The target is a protein of the DUF3630 family from Alteromonadales, and the chain modelled here may be only one domain of it.

Target sequence: MQQINKVDLENNNLLLITFKQMWDQDDISDLSELIFSQFDGARIIEAVTGADRQYYRFNYHNEYLILHFESYSNACWLEPEDQQSSEKIADIGRYLQHNII

The binder is an antibody Fv, made of a heavy-chain variable domain (HC) and a light-chain variable domain (LC). Residues are numbered sequentially along each chain as shown.

Starting antibody: VH: QVQLQQSGAELARPGASVKLSCKASGYNFTKYWLSWVKQRTGQGLEWIGENNPGTGETYHNEKFRGKATLTADKSSSTAYVQLSSLTSEDSAVYFCARDSVLKSFAYWGQGTLVTVSA VL: DVLMTQTPLSLPVSLGDQASISCRSSQSLNENEQVIMNEWYLQKPGQSPKLLIYKISKLNSGVPDRFSGSGSGTDFTLKISRVEAEDLGVYYCFQLLQDQYTFGGGTKLEIK

This is the structural model for those sequences.
Amino acid sequence: MQQINKVDLENNNLLLITFKQMWDQDDISDLSELIFSQFDGARIIEAVTGADRQYYRFNYHNEYLILHFESYSNACWLEPEDQQSSEKIADIGRYLQHNII
Amino acid sequence: QVQLQQSGAELARPGASVKLSCKASGYNFTKYWLSWVKQRTGQGLEWIGENNPGTGETYHNEKFRGKATLTADKSSSTAYVQLSSLTSEDSAVYFCARDSVLKSFAYWGQGTLVTVSA
Amino acid sequence: DVLMTQTPLSLPVSLGDQASISCRSSQSLNENEQVIMNEWYLQKPGQSPKLLIYKISKLNSGVPDRFSGSGSGTDFTLKISRVEAEDLGVYYCFQLLQDQYTFGGGTKLEIK
């Protein structure tokens, strides 16, 4: 059972998300579910899966965000898509950090 | 408990407009997108579009651009679809459905029948 | 325009049979992309549609495990391992393609 380990704000611009266990591309569906359970009411605008990347572009409470997974580097990050969402990224990070068990 | 209560059946003439309502309860109305779906008698489901009651944003099926206008009233927790320039092709049952990020349409209204006749 | 084709349009069965319903979208994906939001709905006469399967293969709460979903690319399948009377009705596949939701044309599951 995967859990979010920590959420770090980088350069005031994106949120690095780490999980307690290593994961591979087959885990991304479940990892995305774990993360989206924190974004109740979001609307997925685009979901792309490919050979070396997967991302979900979504709208949450007027904020436009992109959730990225890169399995080769075991990296997951959340970034704002526009200036308005960029101004909220720190608040979003604190929200996610607060909900970590 | 999430509920979507739709307005009653409509009888309209060609060329008129009709406005259908969907009253939401049991959840935070402005937090979720709400979709509208058309079903003509004996036919399949067609997605019309959806509206975010909190922001006013919409996504549309291109087929319904200009036909259907989606709005919401936050104070009454009610979503609307207005159908303009009615023809017999608009006779159908119209459903509202709440959209969620993981499951899409787990909650539906009961549907509203619109009949357009000369 | 994105078209989704469900086959068959009508699927007569006996109770206890296995049933299989197919859904194919007309939209090309480039070689590195796949549809990852595919859902299945059941509608019984006079009722609103009911969500059965989301994210290709996940069962909604309360849906019996005789239902299963699978697929990749543009081709998706719903299976019922042993059809029961409560399973009869019209099945619709559903996808997010770009920023638009699209329903398939429907498949009526009915008794022979």

Every structure and every effect on binding described here comes from computer prediction; none has been measured at the bench.

The site on the target combines three surfaces. A helix contributes Ser29, Asp30, Ser32, Glu33 and Phe36, which make it partly acidic and partly greasy. Neighbouring strands supply Arg43, Ile44, Ile45, Ala47 and Tyr56, and loops add Asp40, Gly41, Ala42, His61 and Asn62. In the starting model, HC Glu50 forms a salt bridge with target Arg43, while LC Lys58 pairs with target Asp30 and Glu33. Between these charged contacts, HC Val101, HC Leu102, LC Ile36 and LC Leu96 cover nonpolar surface.

One candidate carries HC Lys31His/Trp33Gln, both in CDR-H1. Given these substitutions, the variant is expected to fall far short of the incumbent, here the starting antibody, in binding the target. In the incumbent, Lys31 lies against target His61, and Trp33 covers target Arg43 and Asn59. The model finds no dependable placement for the variant, so its new contacts cannot be described. Gln33 lacks the broad aromatic face of Trp, which may matter, but the two substitutions cannot be judged separately. The incumbent stays.

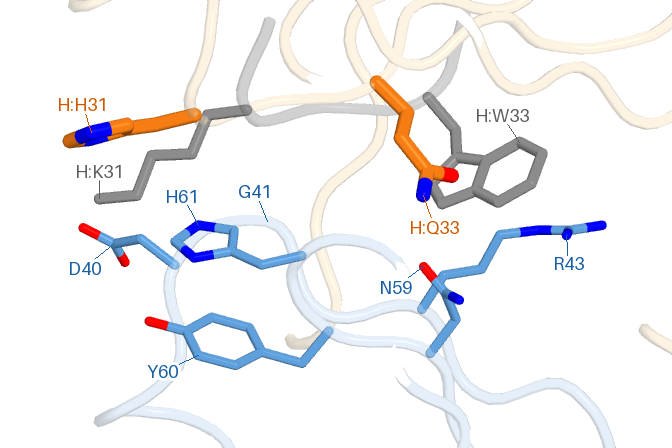
HC Lys31His and Trp33Gln, with the old side chains in gray, the new ones in orange and target residues, including Asp40, Arg43, Asn59 and His61, in blue. Throughout, dashed lines are the polar contacts of just the one model drawn; a bond that most other predictions lack is treated as absent in the text.

The next candidate carries LC Leu96Ile/Tyr101Thr, both in CDR-L3. Versus the incumbent, this variant is probably much the weaker binder. Leu96 normally rests on target Ile44 and Tyr101 on target Arg43. Again the variant has no reliable modelled pose. Ile is about as greasy as Leu, whereas Thr is far smaller than Tyr and not aromatic, so the loss may owe more to position 101; the pair leaves that unproven. The incumbent is unchanged.

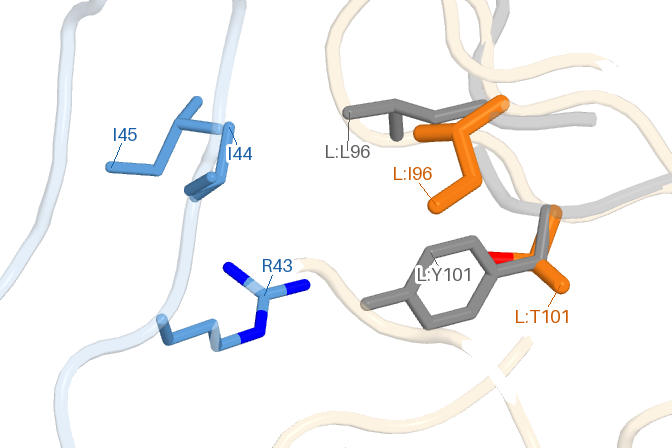
LC Leu96Ile and Tyr101Thr beside target Arg43, Ile44 and Ile45.

HC Asp99Tyr replaces an acid in CDR-H3 with a large aromatic residue. In this variant, the predicted bond with the target is about as strong as in the incumbent. Asp99 makes only slight contact with target Arg43, and Tyr99 makes equally slight contact with Ala42 and Arg43. Elsewhere, LC Asp99 gains contact with target Ile45 while HC Leu102 loses Glu33. The position seems too peripheral for its chemistry to count for much. The incumbent is kept.

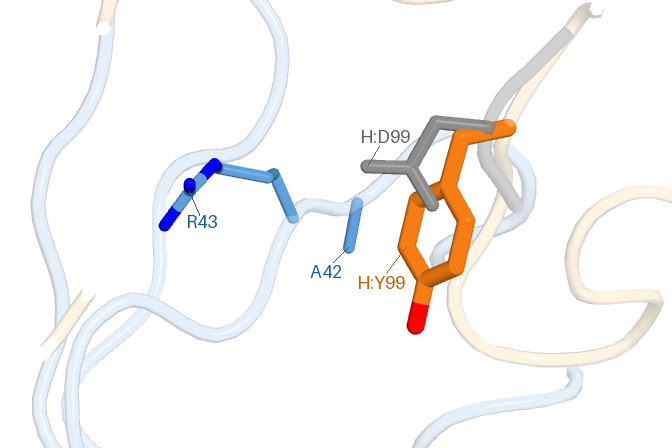
HC Asp99Tyr near target Ala42 and Arg43.

HC Glu50Arg reverses a charge in CDR-H2. Given this substitution, the variant is expected to fall far short of the incumbent in binding the target. Glu50 lies against target Arg43 and forms a salt bridge with it. No trustworthy pose emerges for the variant, but the likely reason is simple: Arg would set a positive charge where the target is already positive, trading attraction for repulsion. Glu50 remains.

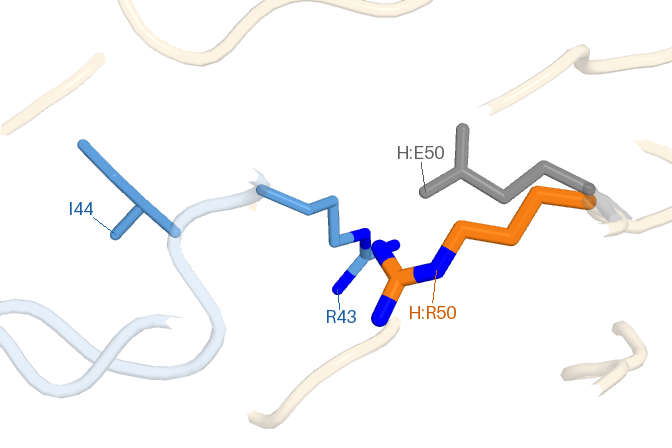
HC Glu50Arg near target Arg43 and Ile44, with the variant laid onto the earlier design's pose.

LC Ile36Val trims a nonpolar side chain in CDR-L1. Versus the incumbent, this variant is probably about an equally good binder. Ile36 sits on target Ala47 and Tyr56; Val36 keeps Ala47 but exchanges Tyr56 for Thr49. Val is slightly smaller yet still greasy and branched, which may be why the substitution costs so little. The incumbent goes forward with Ile36.

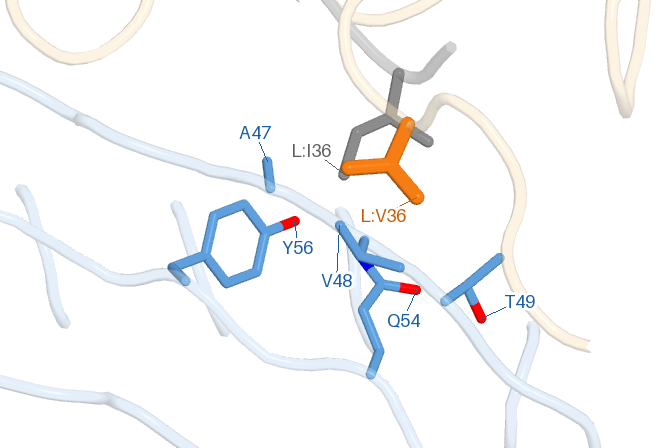
LC Ile36Val among target Ala47, Val48, Thr49, Gln54 and Tyr56.

HC Leu102Asn puts a polar residue at the tip of CDR-H3. In this variant, the predicted bond with the target is stronger than in the incumbent. Leu102 touches target Glu33 and Phe36; Asn102 keeps only Glu33. Other contacts rearrange around it. HC Lys31 leaves target His61 for Asp40 and forms a backbone-to-backbone hydrogen bond with Gly41, and the side chain of HC Trp33 bonds to the backbone of Gly41. In exchange, HC Tyr32 loses its contacts with Asp40. A polar Asn may suit charged Glu33 better than Leu does, though the gain could equally come from the rearrangement in CDR-H1. Asn102 is carried forward in the new incumbent.

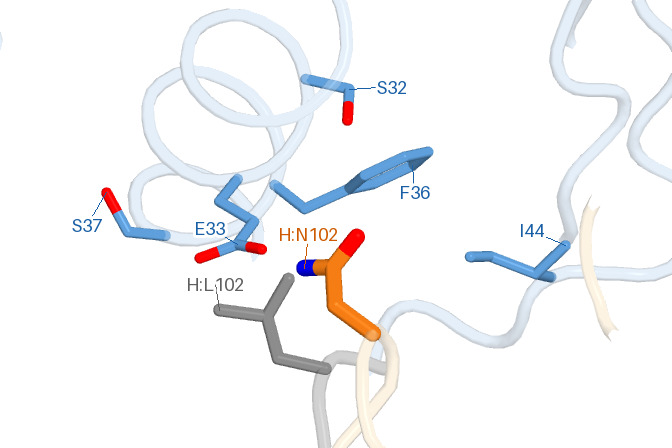
HC Leu102Asn near target Ser32, Glu33, Phe36, Ser37 and Ile44.

A further candidate combines HC Asn52Phe, in CDR-H2, with LC Asn32Gly, in CDR-L1. Given these substitutions, the variant is expected to fall far short of the incumbent in binding the target. HC Asn52 only grazes target Gly41, whereas Phe52 lies against Asp40 and Gly41. LC Asn32 lightly touches Thr49, Gly50 and Ala51, and Gly32 loses the last of these. HC Lys31 and HC Trp33 both lose their hydrogen bonds to Gly41, although Trp33 finds another on the backbone of Ala42 and LC Asp99 gains a salt bridge with Arg43. Bulky Phe52 may crowd the loop that Lys31 and Trp33 use, but this pair alone cannot assign the blame. The incumbent stays.

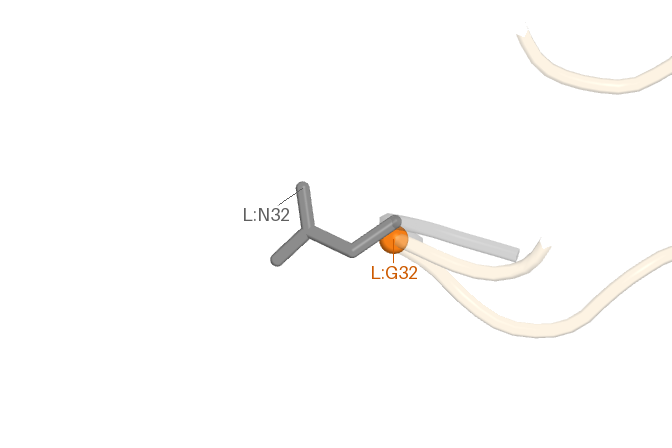
LC Asn32Gly, with no target residue close enough to be drawn.

HC Asn52Phe also appears alone. Versus the incumbent, this variant is probably much the weaker binder. Phe52 makes the same new contacts with target Asp40 and Gly41, and the same hydrogen bonds from Lys31 and Trp33 to Gly41 disappear, as does the contact between HC Thr55 and target His61. Phe52 is therefore enough by itself for a large predicted loss, plausibly because its bulk displaces better contacts. Asn52 is retained.

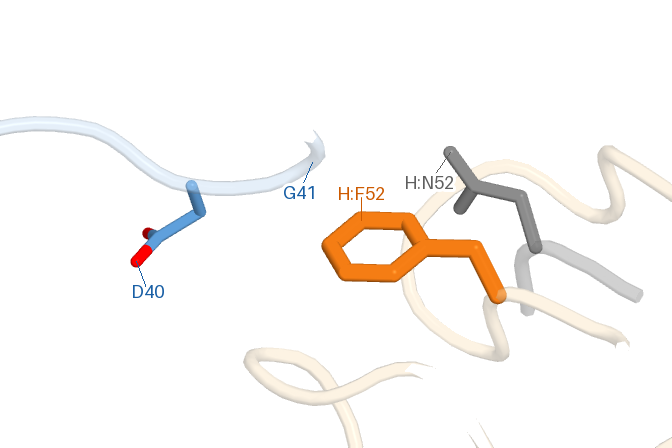
HC Asn52Phe beside target Asp40 and Gly41.

LC Tyr101Trp swaps one aromatic residue for a larger one in CDR-L3. In this variant, the predicted bond with the target is much weaker than in the incumbent. Tyr101 now makes only light contact with target Arg43 and Ile44, and Trp101 makes light contact with Arg43 alone. So small a change does not explain so large a drop. The incumbent keeps Tyr101.

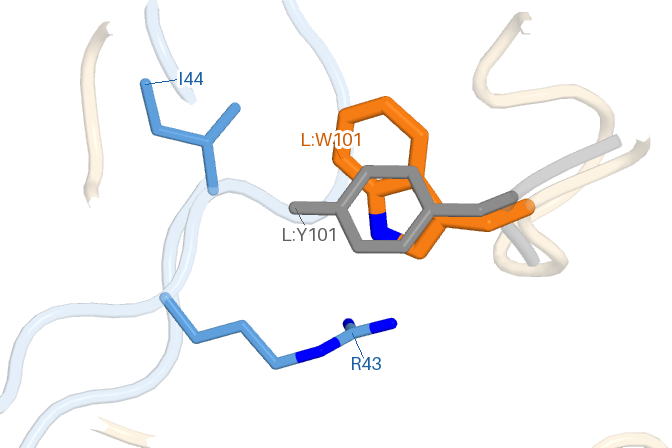
LC Tyr101Trp near target Arg43 and Ile44.

Another candidate joins HC Val101Pro, in CDR-H3, to LC Asn60Asp, just beyond the Lys58 contact in CDR-L2. Given these substitutions, the variant is expected to surpass the incumbent in binding the target. Pro101 covers target Phe36 and Ile44 just as Val101 does, as might be expected of one nonpolar residue replacing another. Neither Asn60 nor Asp60 steadily touches the target. The gains lie elsewhere: the side chain of HC Asn102 bonds to the backbone of Glu33, LC Lys58 forms a salt bridge with Glu33, and LC Tyr101 settles against Arg43, while LC Met37 loses Ile44. Which substitution deserves the credit is unknown. Both enter the new incumbent.

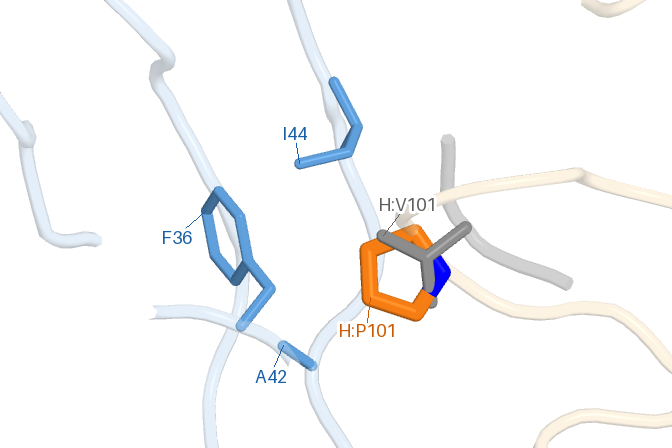
HC Val101Pro near target Phe36, Ala42 and Ile44.

LC Tyr101Arg places a positive charge in CDR-L3. Versus the incumbent, this variant is probably the stronger binder. Tyr101 rests on target Arg43; Arg101 sits close to that same residue, an unfavourable pairing of like charges, but its side chain hydrogen-bonds to the backbone of Ile44. HC Lys31 gains a salt bridge with Asp40, and LC Lys55 gains one with Glu33. Against this, HC Glu57 loses a hydrogen bond to Asn59, HC Tyr59 its contact with Ile45, and HC Asn102 its bond to the backbone of Glu33. The new backbone bond and salt bridges may outweigh the repulsion. Arg101 joins the incumbent.

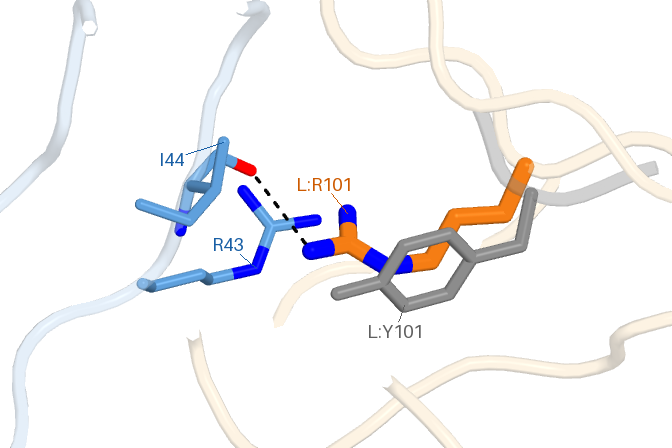
LC Tyr101Arg near target Arg43 and Ile44.

LC Leu97Val shortens another side chain in CDR-L3. In this variant, the predicted bond with the target is about as strong as in the incumbent. Leu97 only skims target Ile45 and Glu46, while Val97 sits more firmly against Glu46. Greasy contact with a charged residue probably offers little, which fits the flat result. Leu97 stays.

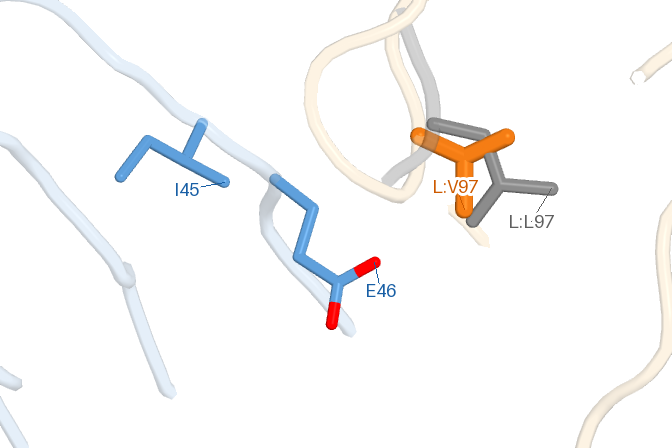
LC Leu97Val near target Ile45 and Glu46.

HC Glu57Asp/Asn102Leu changes CDR-H2 and CDR-H3 together, the second substitution restoring the starting residue. Given both, the variant is expected roughly to equal the incumbent in binding the target. Glu57 lies against target His61 and Asn62, and its side chain bonds to the backbone of Asn62; the shorter Asp57 keeps a hydrogen bond to Asn62. Leu102 spreads over Ser32, Glu33, Phe36, Ile44 and Tyr56, where Asn102 meets only Glu33. LC Lys55 loses its hydrogen bond to Ser32. The added nonpolar contact may offset losses elsewhere, but the two effects cannot be separated. The incumbent remains.

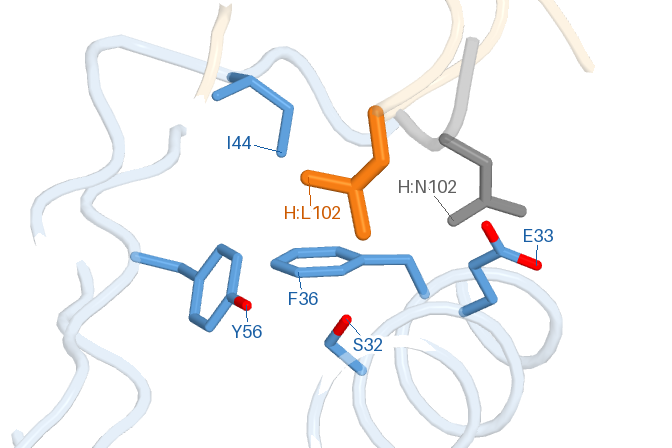
HC Asn102Leu among target Ser32, Glu33, Phe36, Ile44 and Tyr56.

HC Glu57His removes the acid from the same CDR-H2 position. Versus the incumbent, this variant is probably much the weaker binder. Glu57 touches His61 and Asn62 and hydrogen-bonds to the backbone of Asn62; His57 retains only a faint contact with Asn62. Losing the hydrogen bond is the likely cost, since Asp57 kept one in a candidate that held level. Glu57 stays.

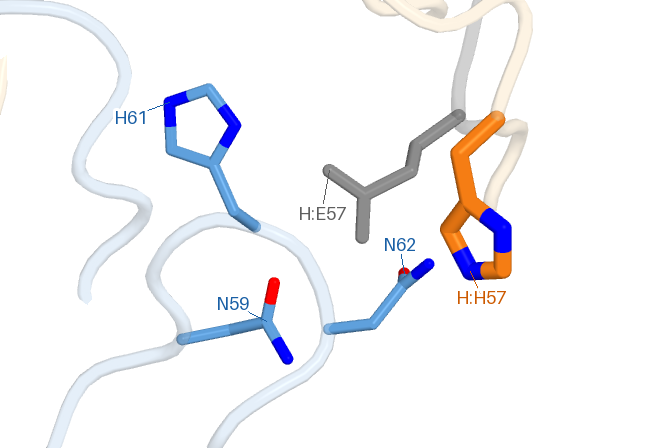
HC Glu57His near target Asn59, His61 and Asn62.

LC Asn32Asp adds a negative charge in CDR-L1. In this variant, the predicted bond with the target is about as strong as in the incumbent. Asp32 brushes the same target residues as Asn32, namely Thr49, Gly50 and Ala51, and LC Lys55 gains a hydrogen bond to the backbone of Ser29. With so little contact at position 32, the added charge probably has little to act on. The incumbent keeps Asn32.

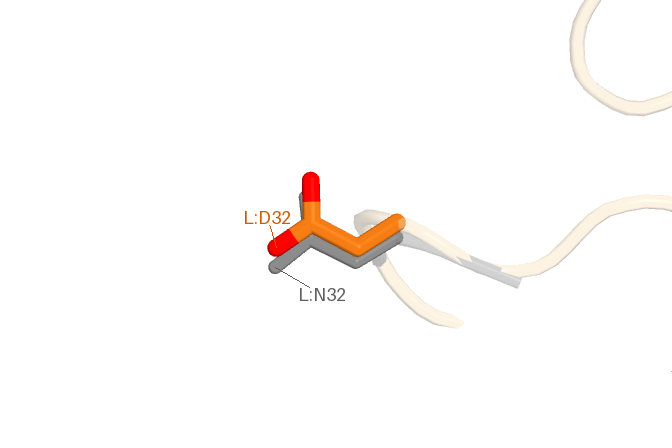
LC Asn32Asp, with no target residue close enough to be drawn.

The best design overall is therefore the incumbent that carries HC Val101Pro, HC Leu102Asn, LC Asn60Asp and LC Tyr101Arg. It is predicted to bind far more strongly than the starting antibody.

Best design: VH: QVQLQQSGAELARPGASVKLSCKASGYNFTKYWLSWVKQRTGQGLEWIGENNPGTGETYHNEKFRGKATLTADKSSSTAYVQLSSLTSEDSAVYFCARDSPNKSFAYWGQGTLVTVSA VL: DVLMTQTPLSLPVSLGDQASISCRSSQSLNENEQVIMNEWYLQKPGQSPKLLIYKISKLDSGVPDRFSGSGSGTDFTLKISRVEAEDLGVYYCFQLLQDQRTFGGGTKLEIK

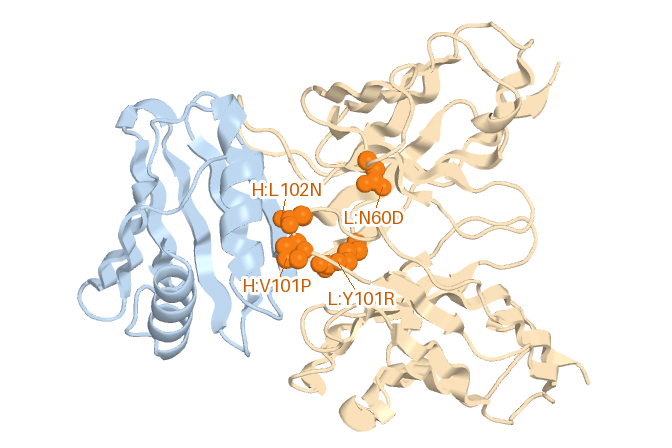
The whole complex, with the target in pale blue, the antibody in pale orange and the side chains that differ from the start as orange spheres.

What the predictions favor on this target is, above all, matched charge. Target Arg43 calls for an acid at HC 50, and reversing that charge is costly. The acidic side of the site, at Asp30, Glu33 and Asp40, is met by LC Lys58, LC Lys55 and HC Lys31. At HC 57 an acid that can hydrogen-bond to Asn62 is favored: Glu serves, Asp appears tolerable alongside Leu102, and His does poorly.

The nonpolar patch around Phe36, Ala42 and Ile44 accepts a compact greasy residue at HC 101, Val or Pro, while LC 36 takes Ile or Val against Ala47. HC 102 is less settled: Asn improves on Leu in one setting, yet Leu holds level when paired with Asp57. At LC 101, Arg is favored over Tyr despite its nearness to Arg43, and Trp is disfavored; Thr fared badly only in company with Ile96.

Bulk at HC 52 is best avoided, because Phe there coincides with lost hydrogen bonds to Gly41. HC Lys31 and Trp33 are better left in place, since changing both is predicted to be very costly, though their separate shares are unknown. HC 99, LC 97 and, for Asp at least, LC 32 tolerate change but offer little predicted gain.